Client: The target is a YchJ-like middle NTF2-like domain-containing protein from Gammaproteobacteria.

Target sequence: MLCFCKSGESFSNCCEALLSGKTQADTCEQLMRSRYSAFAVGNAAYLLTTSSTNLAKTLTEQELIETCDTFSFVHLDVLNHQQDTVEFIAHLLLGDQHHQIHERSHFIKQSGNWKYDTGQLSDTPIIKLSRNDACPCQSGKKFKKCHSV

Starting minibinder sequence: RNPFRELIEYLASEEGREFRRELYRFVMANGLPGFSGATEDDFLDPENFQIIFGHVGLQFIFGMTPEQKEEFRRLLREALER

Computed backbone of the complex, before any changes:
Amino acid sequence: MLCFCKSGESFSNCCEALLSGKTQADTCEQLMRSRYSAFAVGNAAYLLTTSSTNLAKTLTEQELIETCDTFSFVHLDVLNHQQDTVEFIAHLLLGDQHHQIHERSHFIKQSGNWKYDTGQLSDTPIIKLSRNDACPCQSGKKFKKCHSV
Amino acid sequence: RNPFRELIEYLASEEGREFRRELYRFVMANGLPGFSGATEDDFLDPENFQIIFGHVGLQFIFGMTPEQKEEFRRLLREALER
């Protein structure tokens, strides 16, 4: 199956090995994509272990579980990346509400591993979807025939 | 069943009205992104609040400082103890 992070690669060849701990991210983009996939599958432990020490202190695993259970993560657009930053838009659903996270994320290395450290959020609209709106997952289906069911 | 949805429904009810007012003040005092032009009445309206609270939840994970997270936890804890 295709990876949740929308890289166009299979899950097994993209994020699965990172989520399982078999491999480590070589770039901050790879880490960011794996964290998106972790949100999509509800892997809160991976989100904590891939956060910087300072960030991890500000969150609990339970708070991350609640976010993963509350929102469906349905699409990811990576807009650009540099050596230690990634800019992306994640598309989320809460019922009929379309939420977006537009962030420029900053990453650091701790003990040789990439970690997510901070991000700058841009304003994004919250859209209440109608049955006949295009689904934010970009499958080409109407919302009613896709993520509303 | 989704515990977050039950939380939203409780906080959007009459029992949660004071929390919604307190949340509005918190959001405005901290300048959280995505709330430009929002009013106290938007937060107090149960239907609008359900949308608003979802967005605040995302700010908690992705945007709030450690101090803002602790203040939000305090507001929520106090609302649930009422």

Consultant: All structures and outcomes here are predicted by a structural model, so they are plausible but untested by experiment.

Client: What does E47->S + L58->R + I61->L, all in binder helix 4, do?

Consultant: It brings a large predicted loss, with no reliable binding pose. In the starting design, L58 rests against target F71, L92, H99 and I101, and I61 against target F39, L64 and T67, while E47 has no stable partner. Putting charged arginine among mostly nonpolar side chains is a likely cause, though the changes aren't separated. The starting design remains the baseline, which only an improved variant replaces.

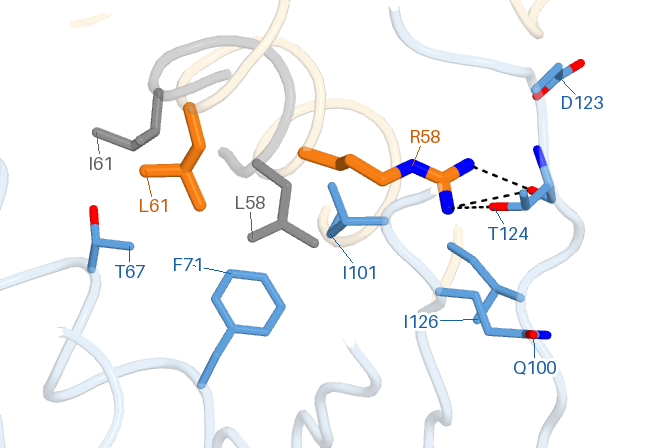
L58->R and I61->L near target T67, F71 and I101, with old side chains in gray, new ones in orange and target residues in blue. The close-ups each come from a single predicted structure, whose polar contacts are dashed; the discussion ignores those that don't recur across predictions.

Client: And G34->S, in a binder loop?

Consultant: That is a better predicted binder, and it becomes the baseline. Glycine's backbone hydrogen bond to target D123 survives, and serine adds one to the backbone of target T124. Its small hydroxyl side chain probably helps fasten the two loops together. Elsewhere, binder H55 gains a hydrogen bond to target H99, while binder F62 leaves target L121.

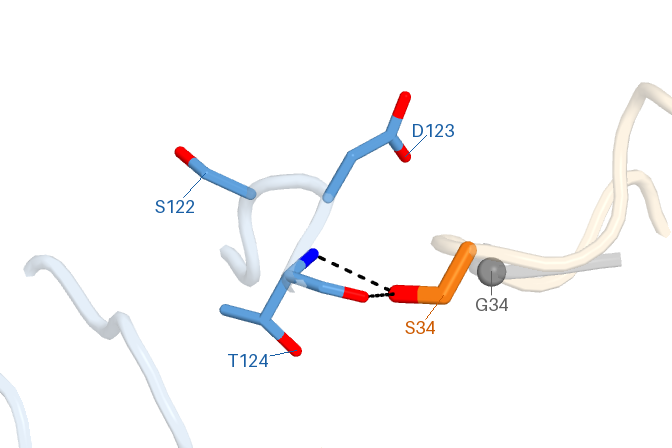
G34->S beside target S122, D123 and T124.

Client: How about R5->N, in helix 1?

Consultant: The prediction is essentially unchanged, so the baseline stays. Arginine only grazes target L94, and the shorter asparagine has no lasting contact, so there seems little to lose.

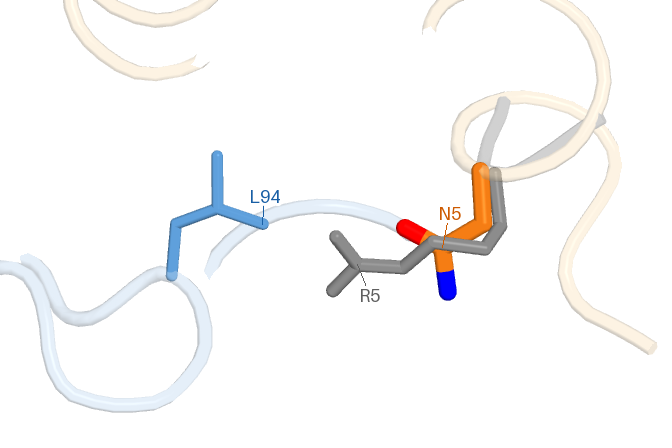
R5->N with target L94.

Client: What comes of N48->T + G54->A + H55->Q, in helix 4?

Consultant: Predicted binding stays about level, and the changes aren't kept. Alanine's methyl group settles against target F71, which glycine only brushes. Glutamine preserves the hydrogen bond to target H99 but gives up histidine's packing against H99 and I126. These effects may cancel. Neither residue at binder position 48 engages the target.

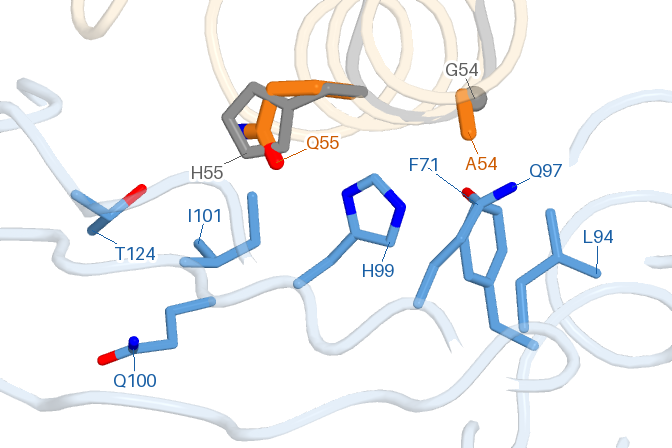
H55->Q and G54->A near target F71, L94 and H99.

Client: What about P3->K + F62->L + P66->I, in helices 1, 4 and 5?

Consultant: This variant is a much poorer predicted binder. Binder F62 lies against target F39 and I101, whereas leucine retains only I101, so losing the aromatic pairing may be the cost. Lysine also drops proline's faint touch on target E66. Isoleucine still meets target T58, as P66 does, but could alter the local backbone.

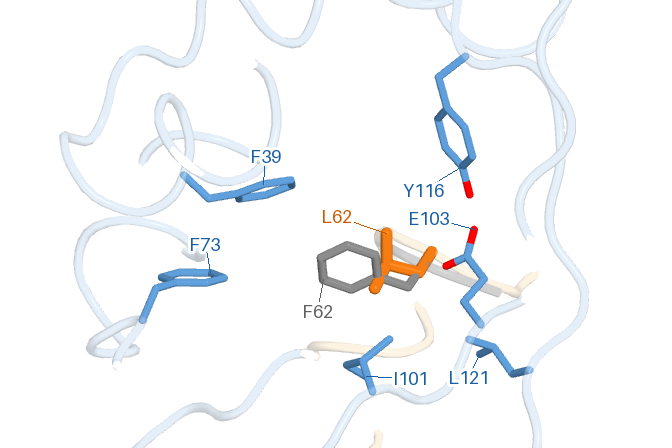
F62->L near target F39, I101 and Y116.

Client: How does I51->V + I61->M + K69->S, across helices 4 and 5, fare?

Consultant: The predicted loss is large. Valine keeps isoleucine's contacts with target Q97 and I126, but methionine loses target F39 while holding E63, L64 and T67. Serine appears too short to replace lysine's hydrogen bond to target T58 and its packing on T58 and L59. Binder E47 also loses a salt bridge to target K128. A new backbone hydrogen bond from binder F62 to target Y116 evidently doesn't compensate.

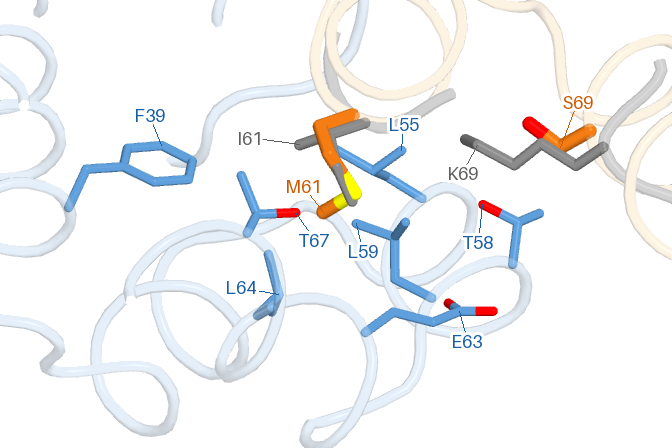
I61->M and K69->S near target F39, T58, L59 and L64.

Client: And Q50->N + L58->Q + F62->Y, in helix 4?

Consultant: A large predicted loss follows, and the binder has no dependable placement. Q50 only skims target Q97, so suspicion falls on the others. Both introduce polar groups into largely nonpolar contacts: an amide where L58 meets target F71, L92 and I101, and a hydroxyl where F62 meets target F39 and I101.

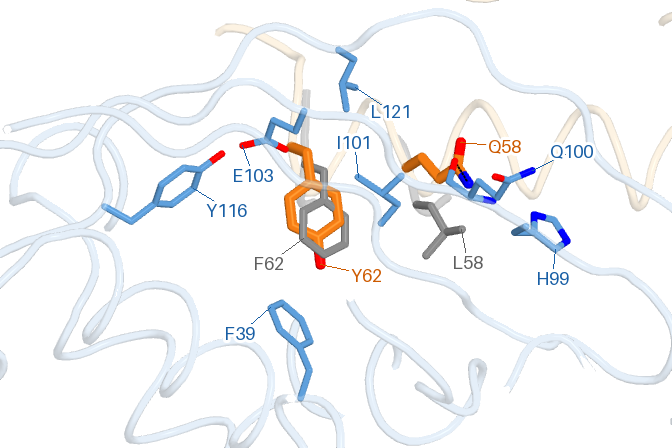
F62->Y and L58->Q near target F39, H99 and I101.

Client: What happens with P33->A + H55->Y + Q59->E, in the loop and helix 4?

Consultant: It is a far poorer predicted binder. Alanine and glutamate both preserve contact with target L121. Tyrosine still packs on target H99 and I126, but trades the H99 hydrogen bond for one to the backbone of target P125. Binder S34 loses its bonds to target D123 and T124, and binder E47 its salt bridge, although binder S36 picks up D123 and binder F62 regains L121. The bulkier ring or the missing proline may unsettle the loop pairing.

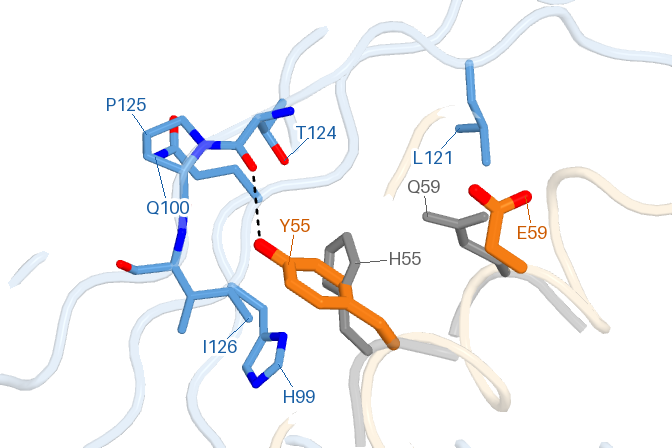
H55->Y and Q59->E near target H99, L121, P125 and I126.

Client: What does L58->E do on its own, in helix 4?

Consultant: It causes a large predicted loss, leaving no credible pose. Here the effect belongs to position 58 alone. Leucine sits among target F71, L92, H99 and I101, where a carboxylate would probably shed its surrounding water without finding adequate partners.

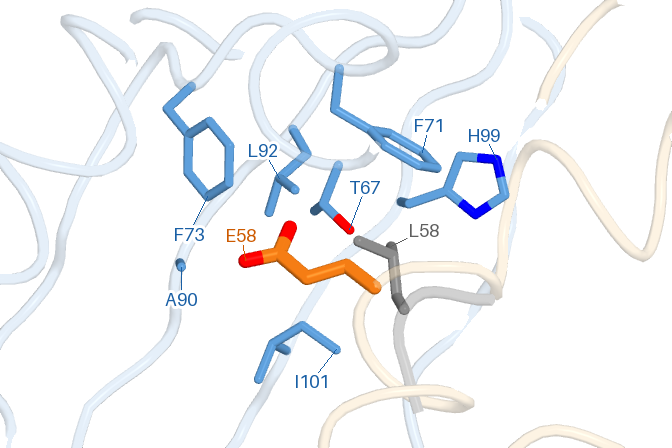
L58->E, overlaid on the baseline's pose, among target F71, L92, H99 and I101.

Client: How about R5->L + P33->I + F60->H, in helix 1, the loop and helix 4?

Consultant: Together they make a much poorer predicted binder. Leucine gains packing on target L94, but isoleucine loses proline's contact with target L121. Histidine stays against target E63 and hydrogen bonds to it, yet gives up phenylalanine's contact with target L59. Binder S34 swaps its backbone bond to target D123 for packing, and binder F35 reaches target I126. The lost contacts may outweigh the new ones.

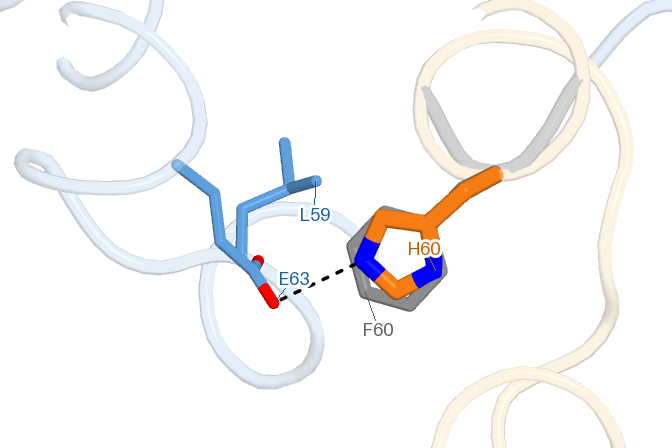
F60->H beside target L59 and E63.

Client: And H55->N + I61->Y + F62->I, in helix 4?

Consultant: The result is a large predicted loss, with no trustworthy pose. Asparagine may be too short for histidine's bond to target H99. Tyrosine may crowd I61's place by target F39, L64 and T67, and isoleucine removes the ring that F62 lays against F39. Any of these could be responsible.

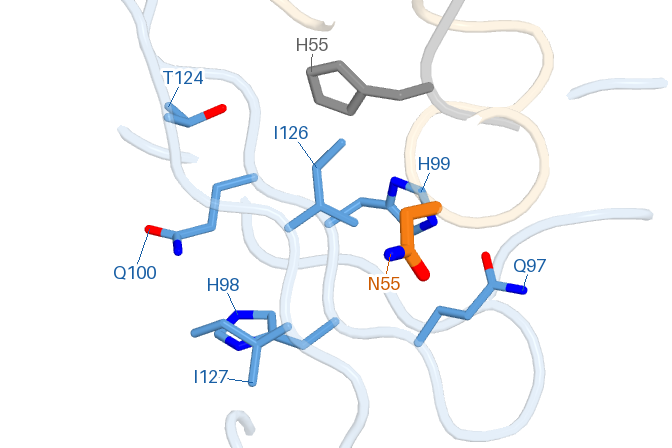
H55->N, overlaid on the baseline's pose, near target H99, T124 and I126.

Client: What about P33->R + H55->F + L58->K, in the loop and helix 4?

Consultant: That is a far poorer predicted binder, and its position on the target is uncertain. Lysine brings charge into leucine's nonpolar site, which could be enough. But phenylalanine also cannot make histidine's hydrogen bond to target H99, and arginine replaces the compact proline on target L121.

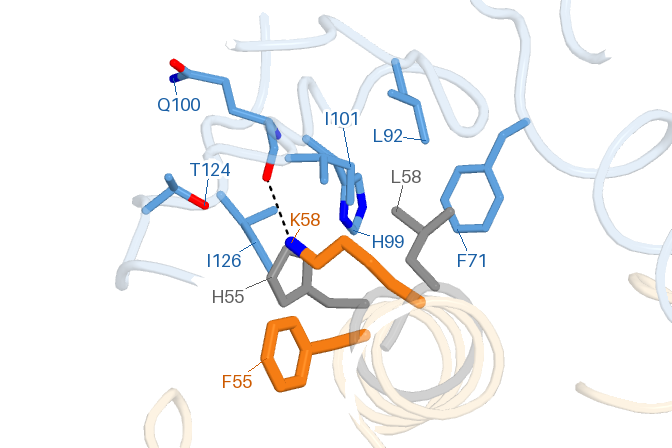
L58->K and H55->F near target F71, L92, H99 and I126.

Client: How does P3->A + I51->L + H55->Q, in helices 1 and 4, come out?

Consultant: It gives a predicted gain, and all three changes join S34 in the baseline. Alanine sheds proline's marginal contact with target E66. Leucine keeps target Q97 and I126, while glutamine retains the H99 hydrogen bond and I126 contact but stops packing on H99. Binder F35 now meets I126 too, so a better fit around that residue is possible. No single change can take the credit, and Q55 also appears in a neutral variant.

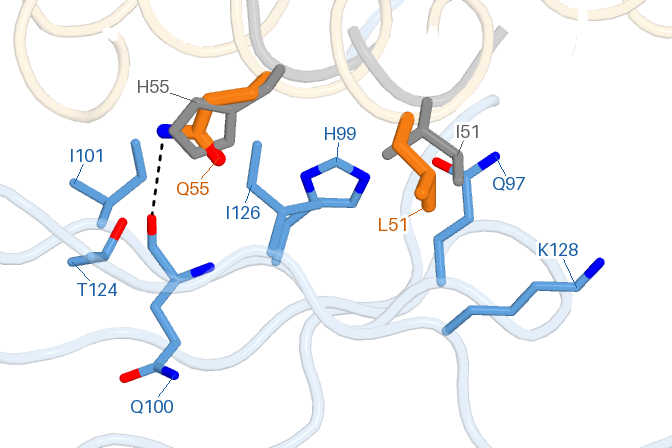
H55->Q and I51->L near target Q97, H99 and I126.

Client: And E9->D + S34->G + Q50->E, in helix 1, the loop and helix 4?

Consultant: This one is a poorer predicted binder. Glycine keeps the backbone bond to target D123 but loses serine's bond to target T124, and binder F35 leaves target I126. That fits serine's earlier benefit, though the other changes may contribute. Glutamate 50 packs on target L94, where glutamine only brushes Q97, and binder position 9 has no stable contact either way.

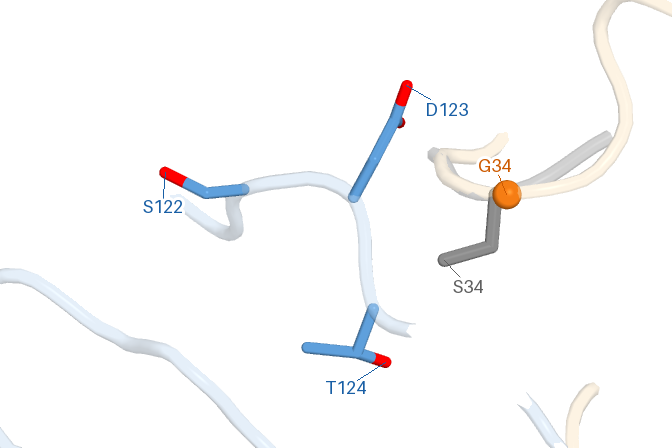
S34->G beside target S122, D123 and T124.

Client: What does S34->G + L51->I + R73->K do, in the loop and helices 4 and 5?

Consultant: It produces a large predicted loss. The bond to target T124 disappears again, while isoleucine keeps target Q97 and I126. Lysine preserves the salt bridge to target E63 but lacks arginine's bond to the backbone of target T58, perhaps because its single amino group cannot serve both. Binder F35 loses target I126 and binder K69 loses target L59, although binder P33 gains target D123. Several small setbacks may add up.

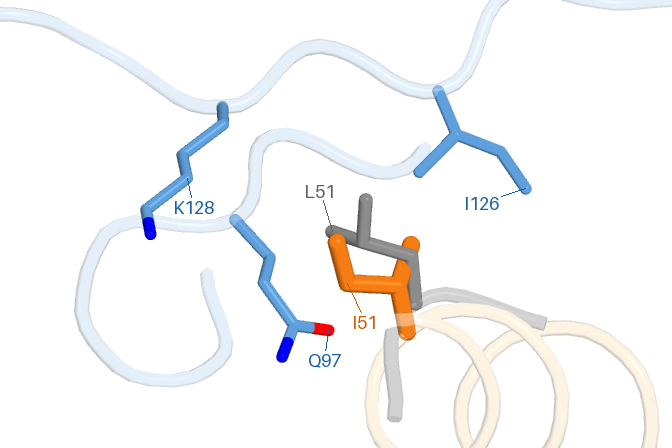
L51->I near target Q97, I126 and K128.

Client: How about R5->Q + E47->R + L58->Q, in helices 1 and 4?

Consultant: The variant is a much poorer predicted binder, without a reliable pose. In this baseline, R5 rests on target L94 and E47 forms a salt bridge with target K128, which arginine would be expected to repel. Glutamine again puts a polar group in leucine's nonpolar site, probably the larger problem.

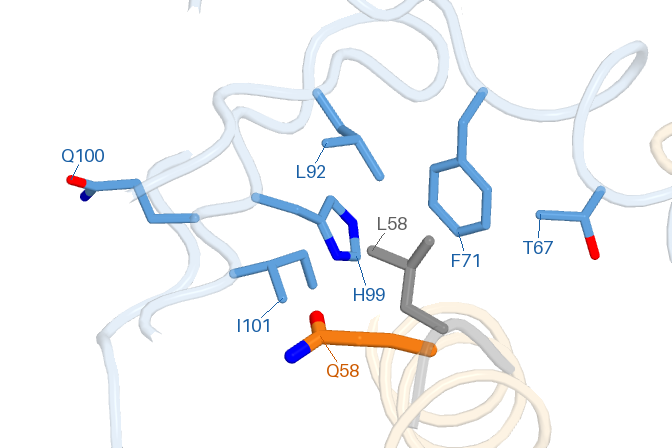
L58->Q among target F71, L92, H99 and I101.

Client: And L51->Y + G63->Y + K69->T, from helix 4 through a loop to helix 5?

Consultant: There is a large predicted loss, and no convincing pose emerges. Tyrosine may be too bulky for leucine's place by target Q97 and I126, or for the turn where G63 grazes target L121. Threonine probably lacks lysine's reach to target T58 and L59. Their separate effects are unknown.

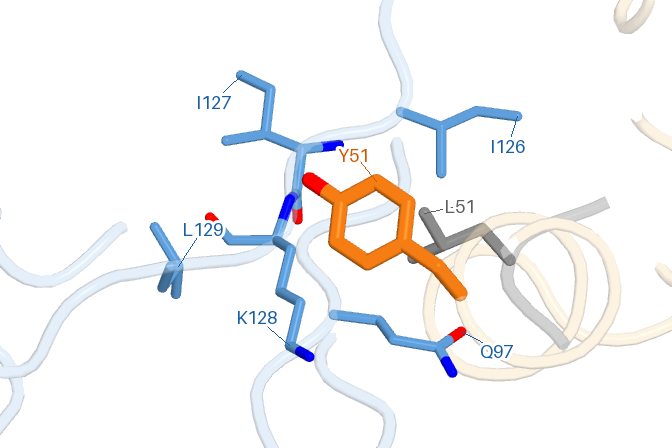
L51->Y, overlaid on the baseline's pose, near target Q97, I126 and K128.

Client: What comes of Q50->L + L58->W + R73->N, in helices 4 and 5?

Consultant: A far poorer predicted binder results, with no dependable pose. Tryptophan is hydrophobic but may be too big for leucine's space among target F71, L92, H99 and I101. Asparagine also removes the charge that pairs R73 with target E63, so size isn't isolated as the cause. Q50 has only slight contact with target Q97 to lose.

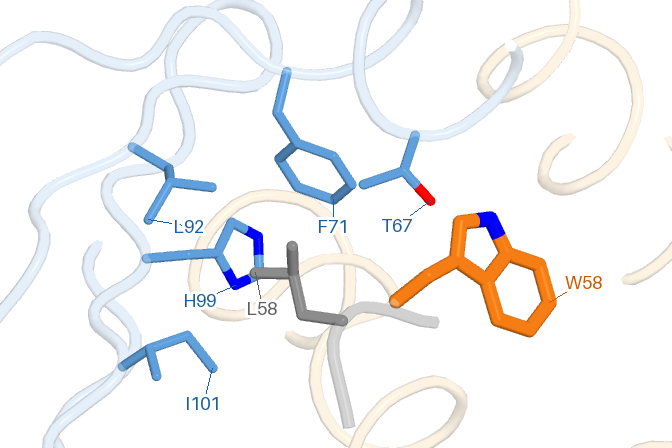
L58->W, overlaid on the baseline's pose, among target F71, L92, H99 and I101.

Client: What about N2->T + I8->M + G54->A, in the opening loop and helices 1 and 4?

Consultant: That yields a predicted gain and becomes the baseline. Threonine exchanges asparagine's bond to the backbone of target D69 for packing on D69 and T70 and a hydrogen bond to T70. Methionine lies against target L94, which isoleucine only grazes, and alanine fills in against target F71 and H99. Binder A3 adds a backbone bond to target E66. These modest additions probably work together, and A54's own share is unclear given its earlier neutral combination.

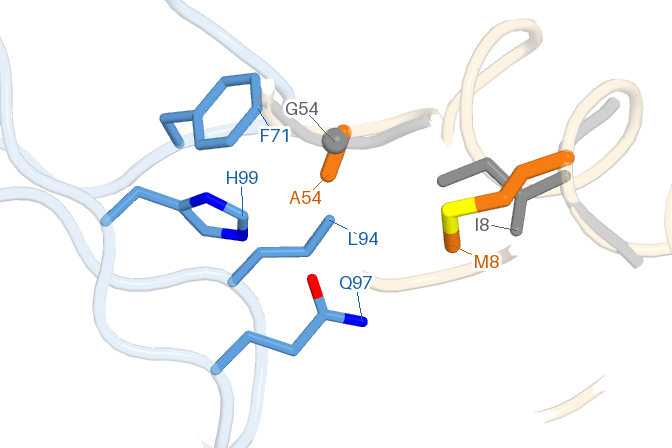
G54->A and I8->M near target F71, L94 and H99.

Client: Which design is best overall?

Consultant: This latest baseline is a far better predicted binder than the start, with a confidently modelled interface. It carries N2->T + P3->A + I8->M + G34->S + I51->L + G54->A + H55->Q.

Final sequence: RTAFRELMEYLASEEGREFRRELYRFVMANGLPSFSGATEDDFLDPENFQLIFAQVGLQFIFGMTPEQKEEFRRLLREALER

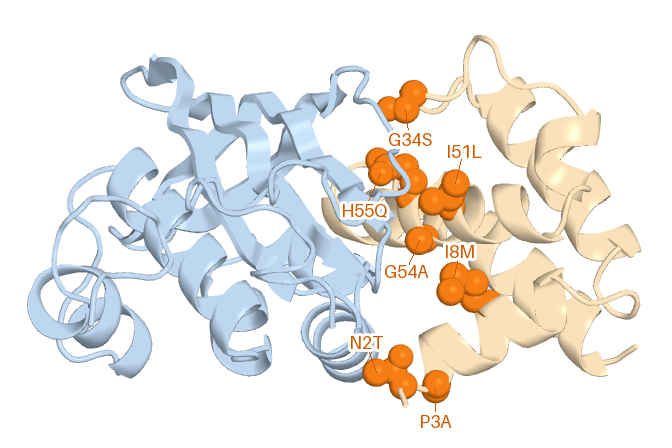
The whole final complex, with the target in pale blue, the binder in pale orange and side chains that differ from the start as orange spheres.

Client: So what does this target want from a binder?

Consultant: The predictions favor a nonpolar core on binder helix 4: leucine at 58 among target F71, L92, H99 and I101, isoleucine at 61 and phenylalanine at 62 against target F39, and phenylalanine at 60 against target L59. Beside it, they favor alanine at 54, leucine at 51 and a hydrogen-bonding glutamine or histidine at 55 for target H99.

Around that core, the preferred binder residues are serine at 34 for target D123 and T124, proline at 33 for target L121, and long, positive K69 and R73 for target T58 and E63. Binder T2 and M8 extend the interface to target T70 and L94, while binder position 5 tolerates asparagine.

The predictions weigh against charged, polar or oversized residues at binder position 58, aromatic bulk at 51 or 55, and shorter side chains at 69 or 73. Only the benefit of S34, the tolerance of N5 and the cost of E58 rest on single changes, and the other preferences are inferred from combinations and contacts.